# Nanobody substitutions against a helix-turn-helix domain

An arginine at the end of a helix stands out in this site on a helix-turn-helix domain protein from Desulfovibrionaceae. The starting design, a 113-residue nanobody, engages its charge, its long side chain and its backbone.

Target sequence: MEEKIIEGSDNVFADLGLPDPEERAYKADLIMVLESIIKRRGLTQVETARLCGTDQGTLSKVLRGRVGLVSTDRLLRWIGCLGGSVRITVDETPDHVPGPVSVCFLPACP

Starting nanobody: QVQLQESGGGLVQPGGSLRLSCAASGTYYGTFEMGWYRQAPGKERELVASIASLSPPEYAESVEGRFTISRDNVKNTLYLQMNSLKPEDTAMYYCRDGLWESWGQGTQVTVSS

Here is the predicted structure of the unmutated complex.
Amino acid sequence: MEEKIIEGSDNVFADLGLPDPEERAYKADLIMVLESIIKRRGLTQVETARLCGTDQGTLSKVLRGRVGLVSTDRLLRWIGCLGGSVRITVDETPDHVPGPVSVCFLPACP
Amino acid sequence: QVQLQESGGGLVQPGGSLRLSCAASGTYYGTFEMGWYRQAPGKERELVASIASLSPPEYAESVEGRFTISRDNVKNTLYLQMNSLKPEDTAMYYCRDGLWESWGQGTQVTVSS
């Protein structure tokens, strides 16, 4: 049995070459936010790609749900490029149990 | 994750029609790419049709004009309307969710006289 001692985010899914369901979920939520902004502003994919500093092909695949083609950092930056304001709030869990990562789009946040 | 359940397959005469359904349960978003694939005996699984919220549906050349993909996000169901069926359309048909990379168990379509 292999044991890693070095501190770091050991993602067992990445170590085994498997998708991370939690990461897929919050990336999907971020893409939904991005899509909502695109629709509300009436932007085409070409215009959106230009504003985000990416190419239309990559943008199109990401909007289709290809979450492996985009990092969370890029999604946050794209949201910012389109005029979205991102706020990260962290609450400490009781008893130090692992906590979830979640995304919400105001005003629908609890 | 999402669970996918296909239905609507069966035996039909050439020229007939069938409508396949793929009911989704679990975490379903309704905007990301989903598609229908098929696999005939001895052949590789091939894309038949795909749909995504911000793009036109795409179809394999062999079915264009005869098949129509659609999605009902109230029922969380993906459909494939198959008209003018031919013997070469005989295959096991599978539903796929692109976000989760998940497959249904398939529904058999057999077109024979």
């Amino acid at each position: 049995m292999e044991e890693k001692i070095i501190e770091g985010s050991d993602n067992v899914f990445a170590d085994l070459g498997l998708p991370d369901p939690e990461e897929r979920a919050y990336k999907a939520d971020l893409i939904m936010v991005l899509e909502s902004i695109i629709k509300r502003r009436g932007l085409t994919q070409v215009e959106t790609a230009r504003l985000c500093g990416t190419d239309q092909g990559t943008l199109s695949k990401v909007l289709r749900g290809r979450v492996g083609l985009v990092s969370t950092d890029r999604l946050l930056r794209w949201i910012g490029c389109l005029g979205g304001s991102v706020r990260i709030t962290v609450d400490e869990t009781p008893d130090h149990v692992p906590g979830p990562v979640s995304v919400c789009f105001l005003p629908a946040c609890p | 994750q999402v669970q996918l359940q296909e239905s609507g397959g069966g035996l039909v005469q050439p020229g007939g029609s069938l409508r396949l359904s793929c009911a989704a349960s679990g975490t379903y978003y309704g905007t990301f790419e989903m598609g229908w694939y098929r696999q005939a005996p001895g052949k590789e699984r091939e894309l038949v049709a795909s749909i995504a919220s911000l793009s036109p549906p795409e179809y394999a050349e062999s079915v264009e004009g005869r098949f129509t993909i659609s999605r009902d996000n109230v029922k969380n169901t993906l459909y494939l309307q198959m008209n003018s069926l031919k013997p070469e359309d005989t295959a096991m048909y599978y539903c796929r969710d692109g976000l989760w990379e998940s497959w249904g168990q398939g529904t058999q379509v057999t077109v024979s006289s």

With each chain numbered sequentially, that arginine is target R64, and it pairs with binder E33 and E58. All structures and binding outcomes here are computational estimates, and none has been measured.

## E33->K

Binder E33 in CDR1 lies against target R64, forming a salt bridge and a backbone-to-backbone hydrogen bond. With lysine here, the candidate underperforms the starting design by a wide margin in silico. No reliable binding geometry emerges, plausibly because repulsion replaces the attraction to the arginine.

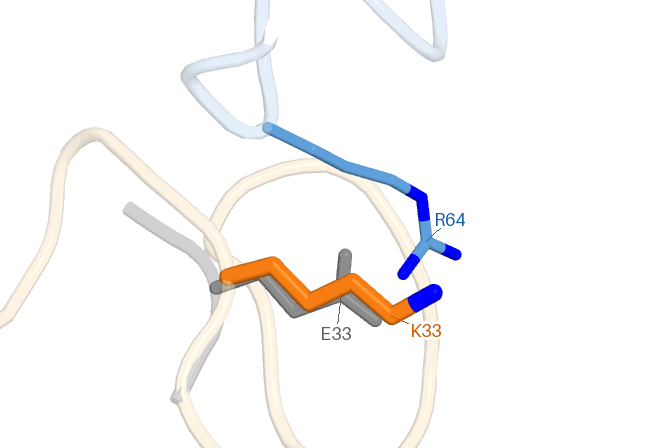
E33->K is laid onto the earlier pose, with the old side chain in gray, the new one in orange and target R64 in blue. The close-ups each come from a single predicted structure, whose polar contacts are dashed; some don't hold up in repeat predictions, and the text doesn't count them.

## Y29->W

In CDR1, Y29 touches target A28 and M32 and hydrogen-bonds to D29 and the A25 backbone. Tryptophan underperforms in silico. It finds no stable contact, and binder Y28 takes over at A25 and A28. The larger ring, lacking a hydroxyl, probably cannot reproduce the tyrosine's fit.

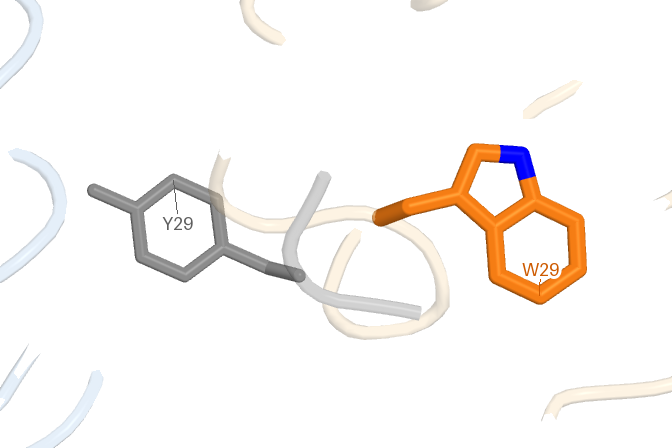
Y29->W is shown with the old binder laid onto the new pose.

## L54->R

L54 in CDR2 rests against target E35 and K39. The arginine candidate underperforms computationally. It gains a salt bridge to E35 but loses the K39 contact, while binder Y28 replaces Y29 at target A25, A28 and D29. The positive charge of K39 may make this a poor place for another cation.

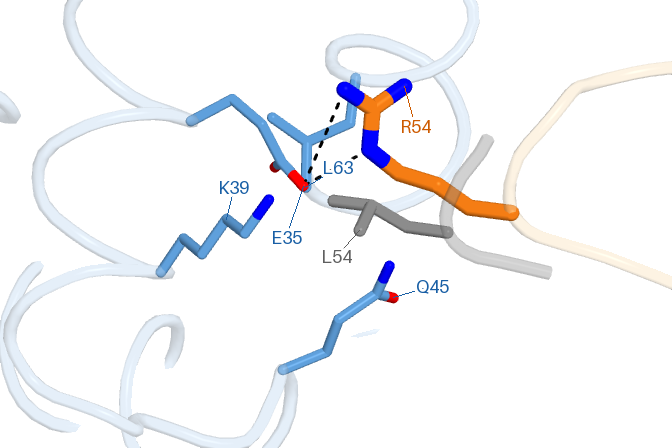
L54->R appears with target E35, K39, Q45 and L63.

## W100->L

CDR3 residue W100 lies against target P21, R24 and A25. In silico, leucine outperforms it, and this candidate becomes the working design. L100 occupies a different patch, formed by target V12, F13 and L16. Binder Y28 also reaches V12, F13 and A28, while Y29 gives up its contacts with A25, A28 and D29. The gain likely comes from both loops covering this hydrophobic surface.

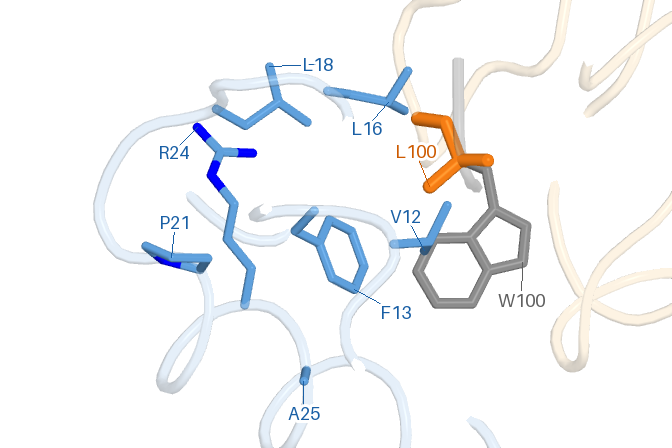
W100->L is shown among target V12, F13, L16, P21, R24 and A25.

## F32->W

F32 in CDR1 sits among target A28, I31, M32, R64 and G65. Tryptophan heavily underperforms the working design in silico. It keeps only M32 and R64, while binder T31 loses target M32 and binder L54 loses target E35. The pocket appears to accommodate the larger ring poorly.

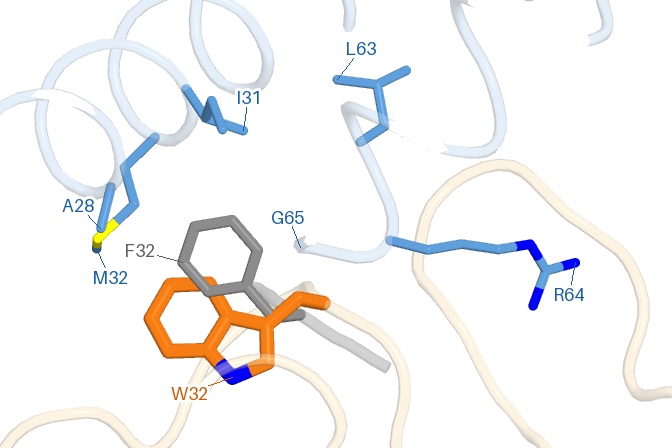
F32->W appears with target A28, I31, M32, R64 and G65.

## G98->T

G98 in CDR3 makes no consistent contact with the target. The threonine candidate outperforms the working design in the predictions and is carried forward. T98 rests on target G65, suggesting that a small side chain fills space left between the two glycines.

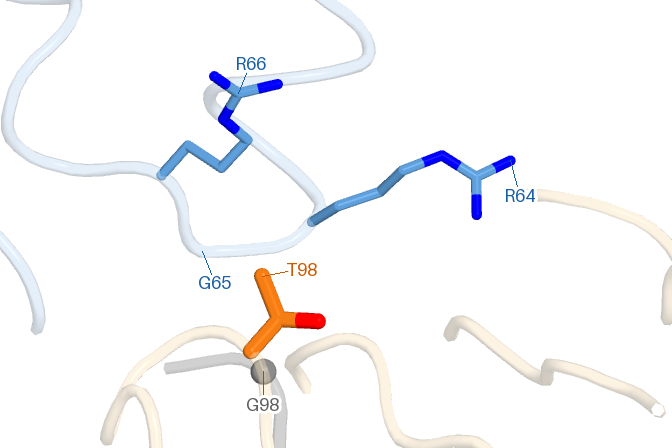
G98->T is shown beside target R64, G65 and R66.

## T31->N

T31 in CDR1 touches target M32 and E35. Asparagine performs about equally in silico and is not retained. It keeps M32 and exchanges packing on E35 for a hydrogen bond, apparently an even trade.

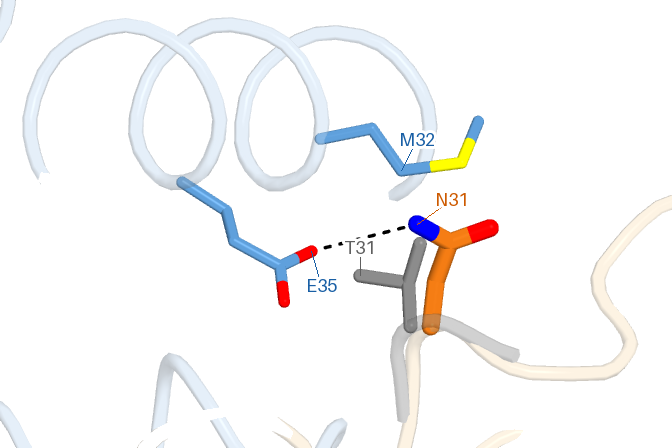
T31->N appears beside target M32 and E35.

## T31->H

The same threonine, against target M32 and E35, is next replaced by histidine. This candidate outperforms in silico, so the working design now carries T31->H/G98->T/W100->L. H31 lies against both residues and also hydrogen-bonds to E35. Its ring probably helps by adding the polar bond without sacrificing packing.

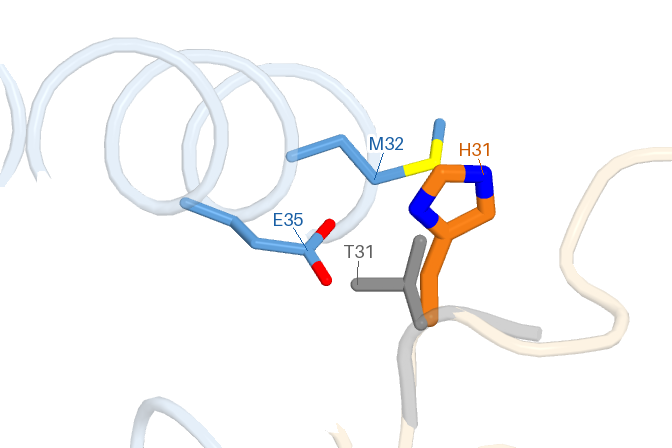
T31->H is shown with target M32 and E35.

## E33->G

Binder E33 still holds target R64 through both side chain and backbone. Computationally, glycine underperforms. The backbone hydrogen bond survives, but the salt bridge and packing disappear. Binder T98 gains contact with R64, and binder S55 loses a hydrogen bond to target Q45. Together with the lysine result, this suggests that the acidic side chain itself matters.

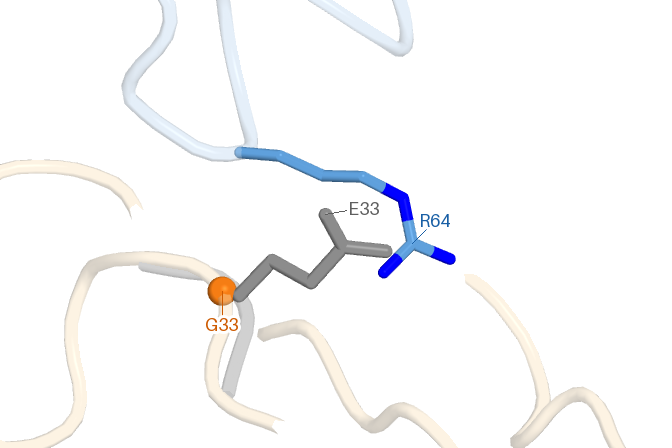
E33->G appears next to target R64.

## F32->W with H31 and T98 present

Tryptophan is now tested in the updated working design, where F32 still contacts target A28, I31, M32, R64 and G65. The candidate underperforms sharply in silico. W32 keeps most of these partners, trading R64 for L63, but binder L54 and S55 lose their hydrogen bonds to target Q45. The added bulk again seems to disturb neighboring contacts.

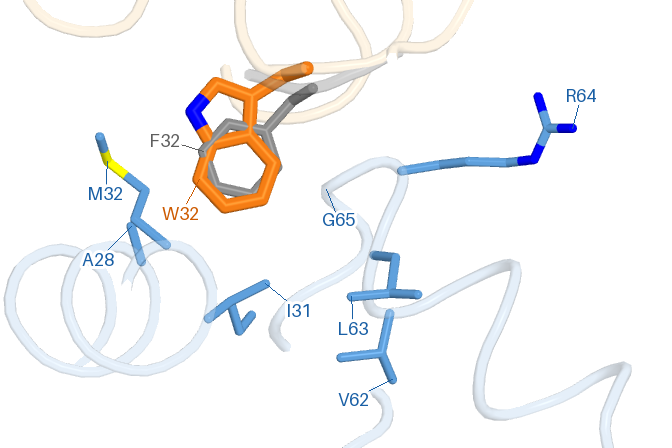
F32->W is shown among target A28, I31, M32, L63, R64 and G65.

## F32->M

Methionine replaces binder F32 in the same pocket, between the target helix carrying I31 and the R64–G65 segment. It underperforms in silico. The new side chain misses target M32, and binder S55 and T98 lose target Q45 and G65, respectively, although binder Y28 gains a hydrogen bond to target D29. A flexible chain probably fills the pocket less fully than a phenyl ring.

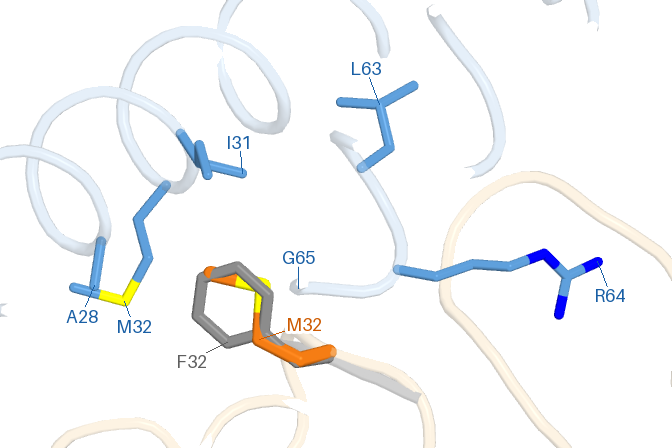
F32->M appears with target A28, I31, M32, R64 and G65.

## L100->W

Binder L100, which covers target V12, F13 and L16, reverts to tryptophan. In silico, this candidate underperforms by a large margin. The pose shifts, with W100 returning to target P21, R24 and A25. Binder Y29 regains A25 and A28, while Y28 leaves V12, F13 and A28. Position 100 thus appears to influence how CDR1 sits as well.

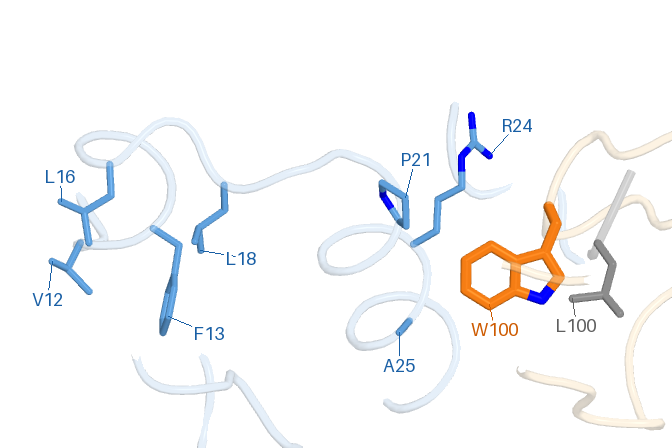
L100->W is shown with target V12, F13, L16, P21, R24 and A25.

## Y28->E

Binder Y28 in CDR1 lies across target V12, F13, A28 and M32. The glutamate candidate underperforms in the predictions. E28 has no persistent contact, binder Y29 moves onto V12 and F13, and binder H31 loses M32. A carboxylate is probably ill suited to this nonpolar surface.

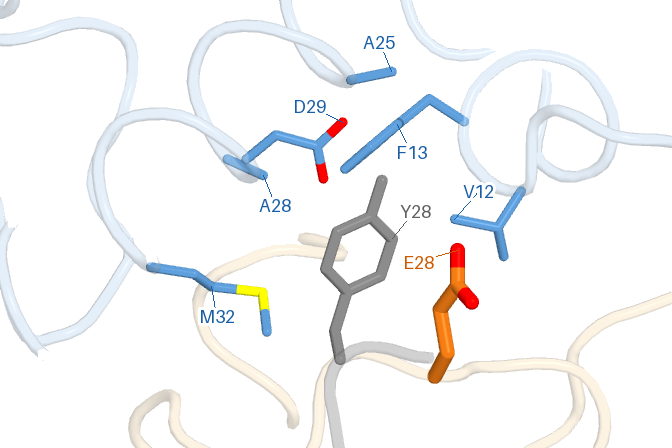
Y28->E appears with target V12, F13, A28, D29 and M32.

## L99->F

In the working design, L99 of CDR3 touches target F13, A28 and G65. Phenylalanine underperforms it severely in silico. F99 keeps the same partners, and binder T98 loses G65. Crowding is possible, but the contacts do not explain so large a drop.

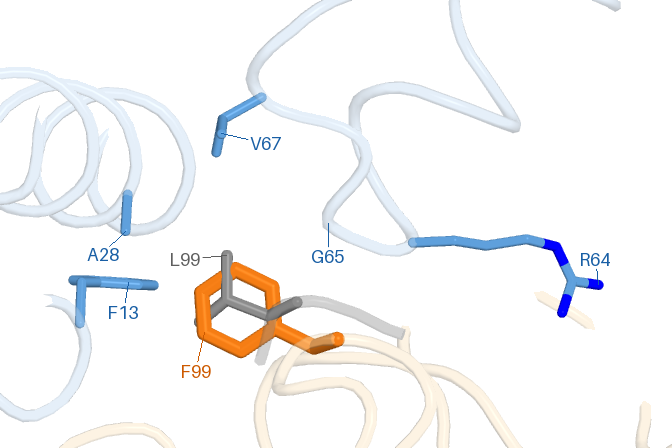
L99->F is shown among target F13, A28, R64, G65 and V67.

## Y28->K

Lysine replaces binder Y28, whose ring covers target V12, F13, A28 and M32. The substitution underperforms computationally. K28 forms a salt bridge with target D29, binder Y29 moves onto V12, F13 and A28, and binder H31 again loses M32. Neither charge seems able to make up for the aromatic packing.

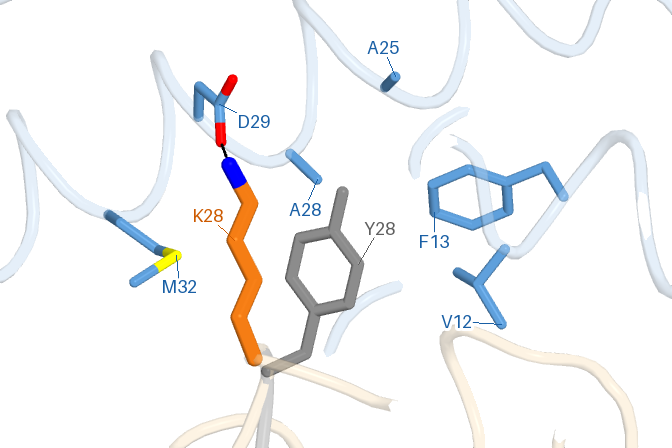
Y28->K appears with target V12, F13, A28, D29 and M32.

## E58->K

E58 in CDR2 forms a salt bridge with target R64. With lysine, the candidate is roughly level with the working design in silico, and glutamate stays. K58 places a positive charge near the arginine at no evident cost. The contacts do not account for this tolerance, which suggests that this bridge matters less than that of binder E33.

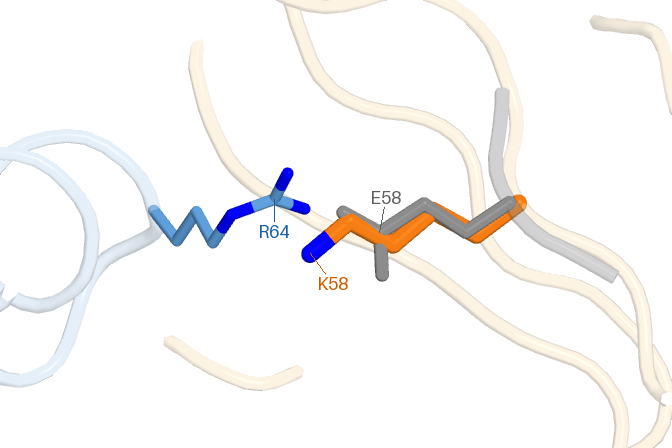
E58->K is shown next to target R64.

## S53->G

S53 in CDR2 hydrogen-bonds to target E35 and K39. Glycine underperforms in silico. It only grazes those residues, binder H31 loses its packing on E35, and binder L54 and S55 lose hydrogen bonds to target Q45 and R64, respectively. The serine likely both anchors the loop and limits its flexibility.

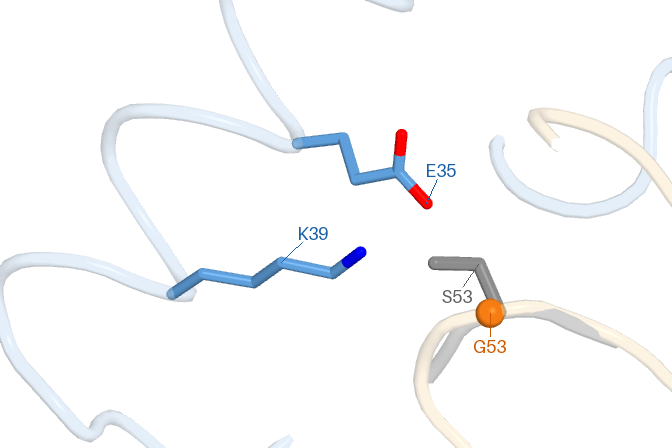
S53->G appears beside target E35 and K39.

## T31->H/G98->T/W100->L

The best design overall carries these three substitutions and far outperforms the starting nanobody in silico, with a confidently predicted interface.

Final nanobody: QVQLQESGGGLVQPGGSLRLSCAASGTYYGHFEMGWYRQAPGKERELVASIASLSPPEYAESVEGRFTISRDNVKNTLYLQMNSLKPEDTAMYYCRDTLLESWGQGTQVTVSS

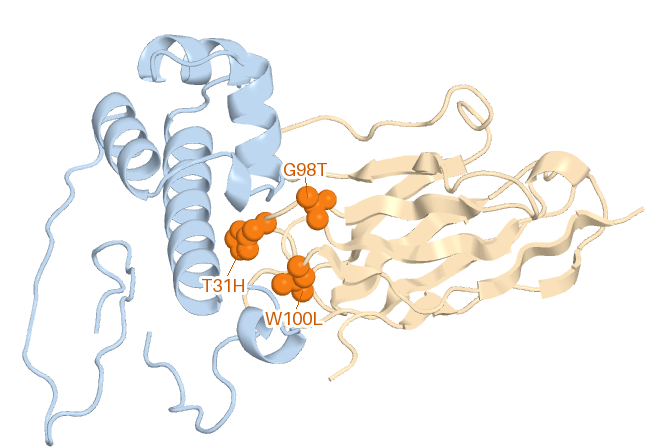
The whole complex shows the target in pale blue and the binder in pale orange, with the side chains of T31->H/G98->T/W100->L as orange spheres.

The predictions favor a binder that combines closely fitted hydrophobic side chains with a few polar anchors. Phenylalanine at binder position 32 fills the pocket beside target I31 and M32, and glutamate at 33 holds target R64. Tyrosine at 28 and leucines at 99 and 100 cover the nonpolar surface around target F13, while threonine at 98 reaches target G65. Near target E35 and K39, the preferred residues are histidine at 31, which both packs and hydrogen-bonds, serine at 53 and leucine at 54.

The predictions disfavor extra bulk in the form of tryptophan at 32 or 100 or phenylalanine at 99, as well as methionine at 32, either charge at 28, lysine at 33, and glycine at 33 or 53. Tryptophan at 29 and arginine at 54 are also disfavored, though tested only in the starting design. Position 58 tolerates charge reversal, and a new salt bridge gained at the expense of packing does not improve predicted binding at either 28 or 54.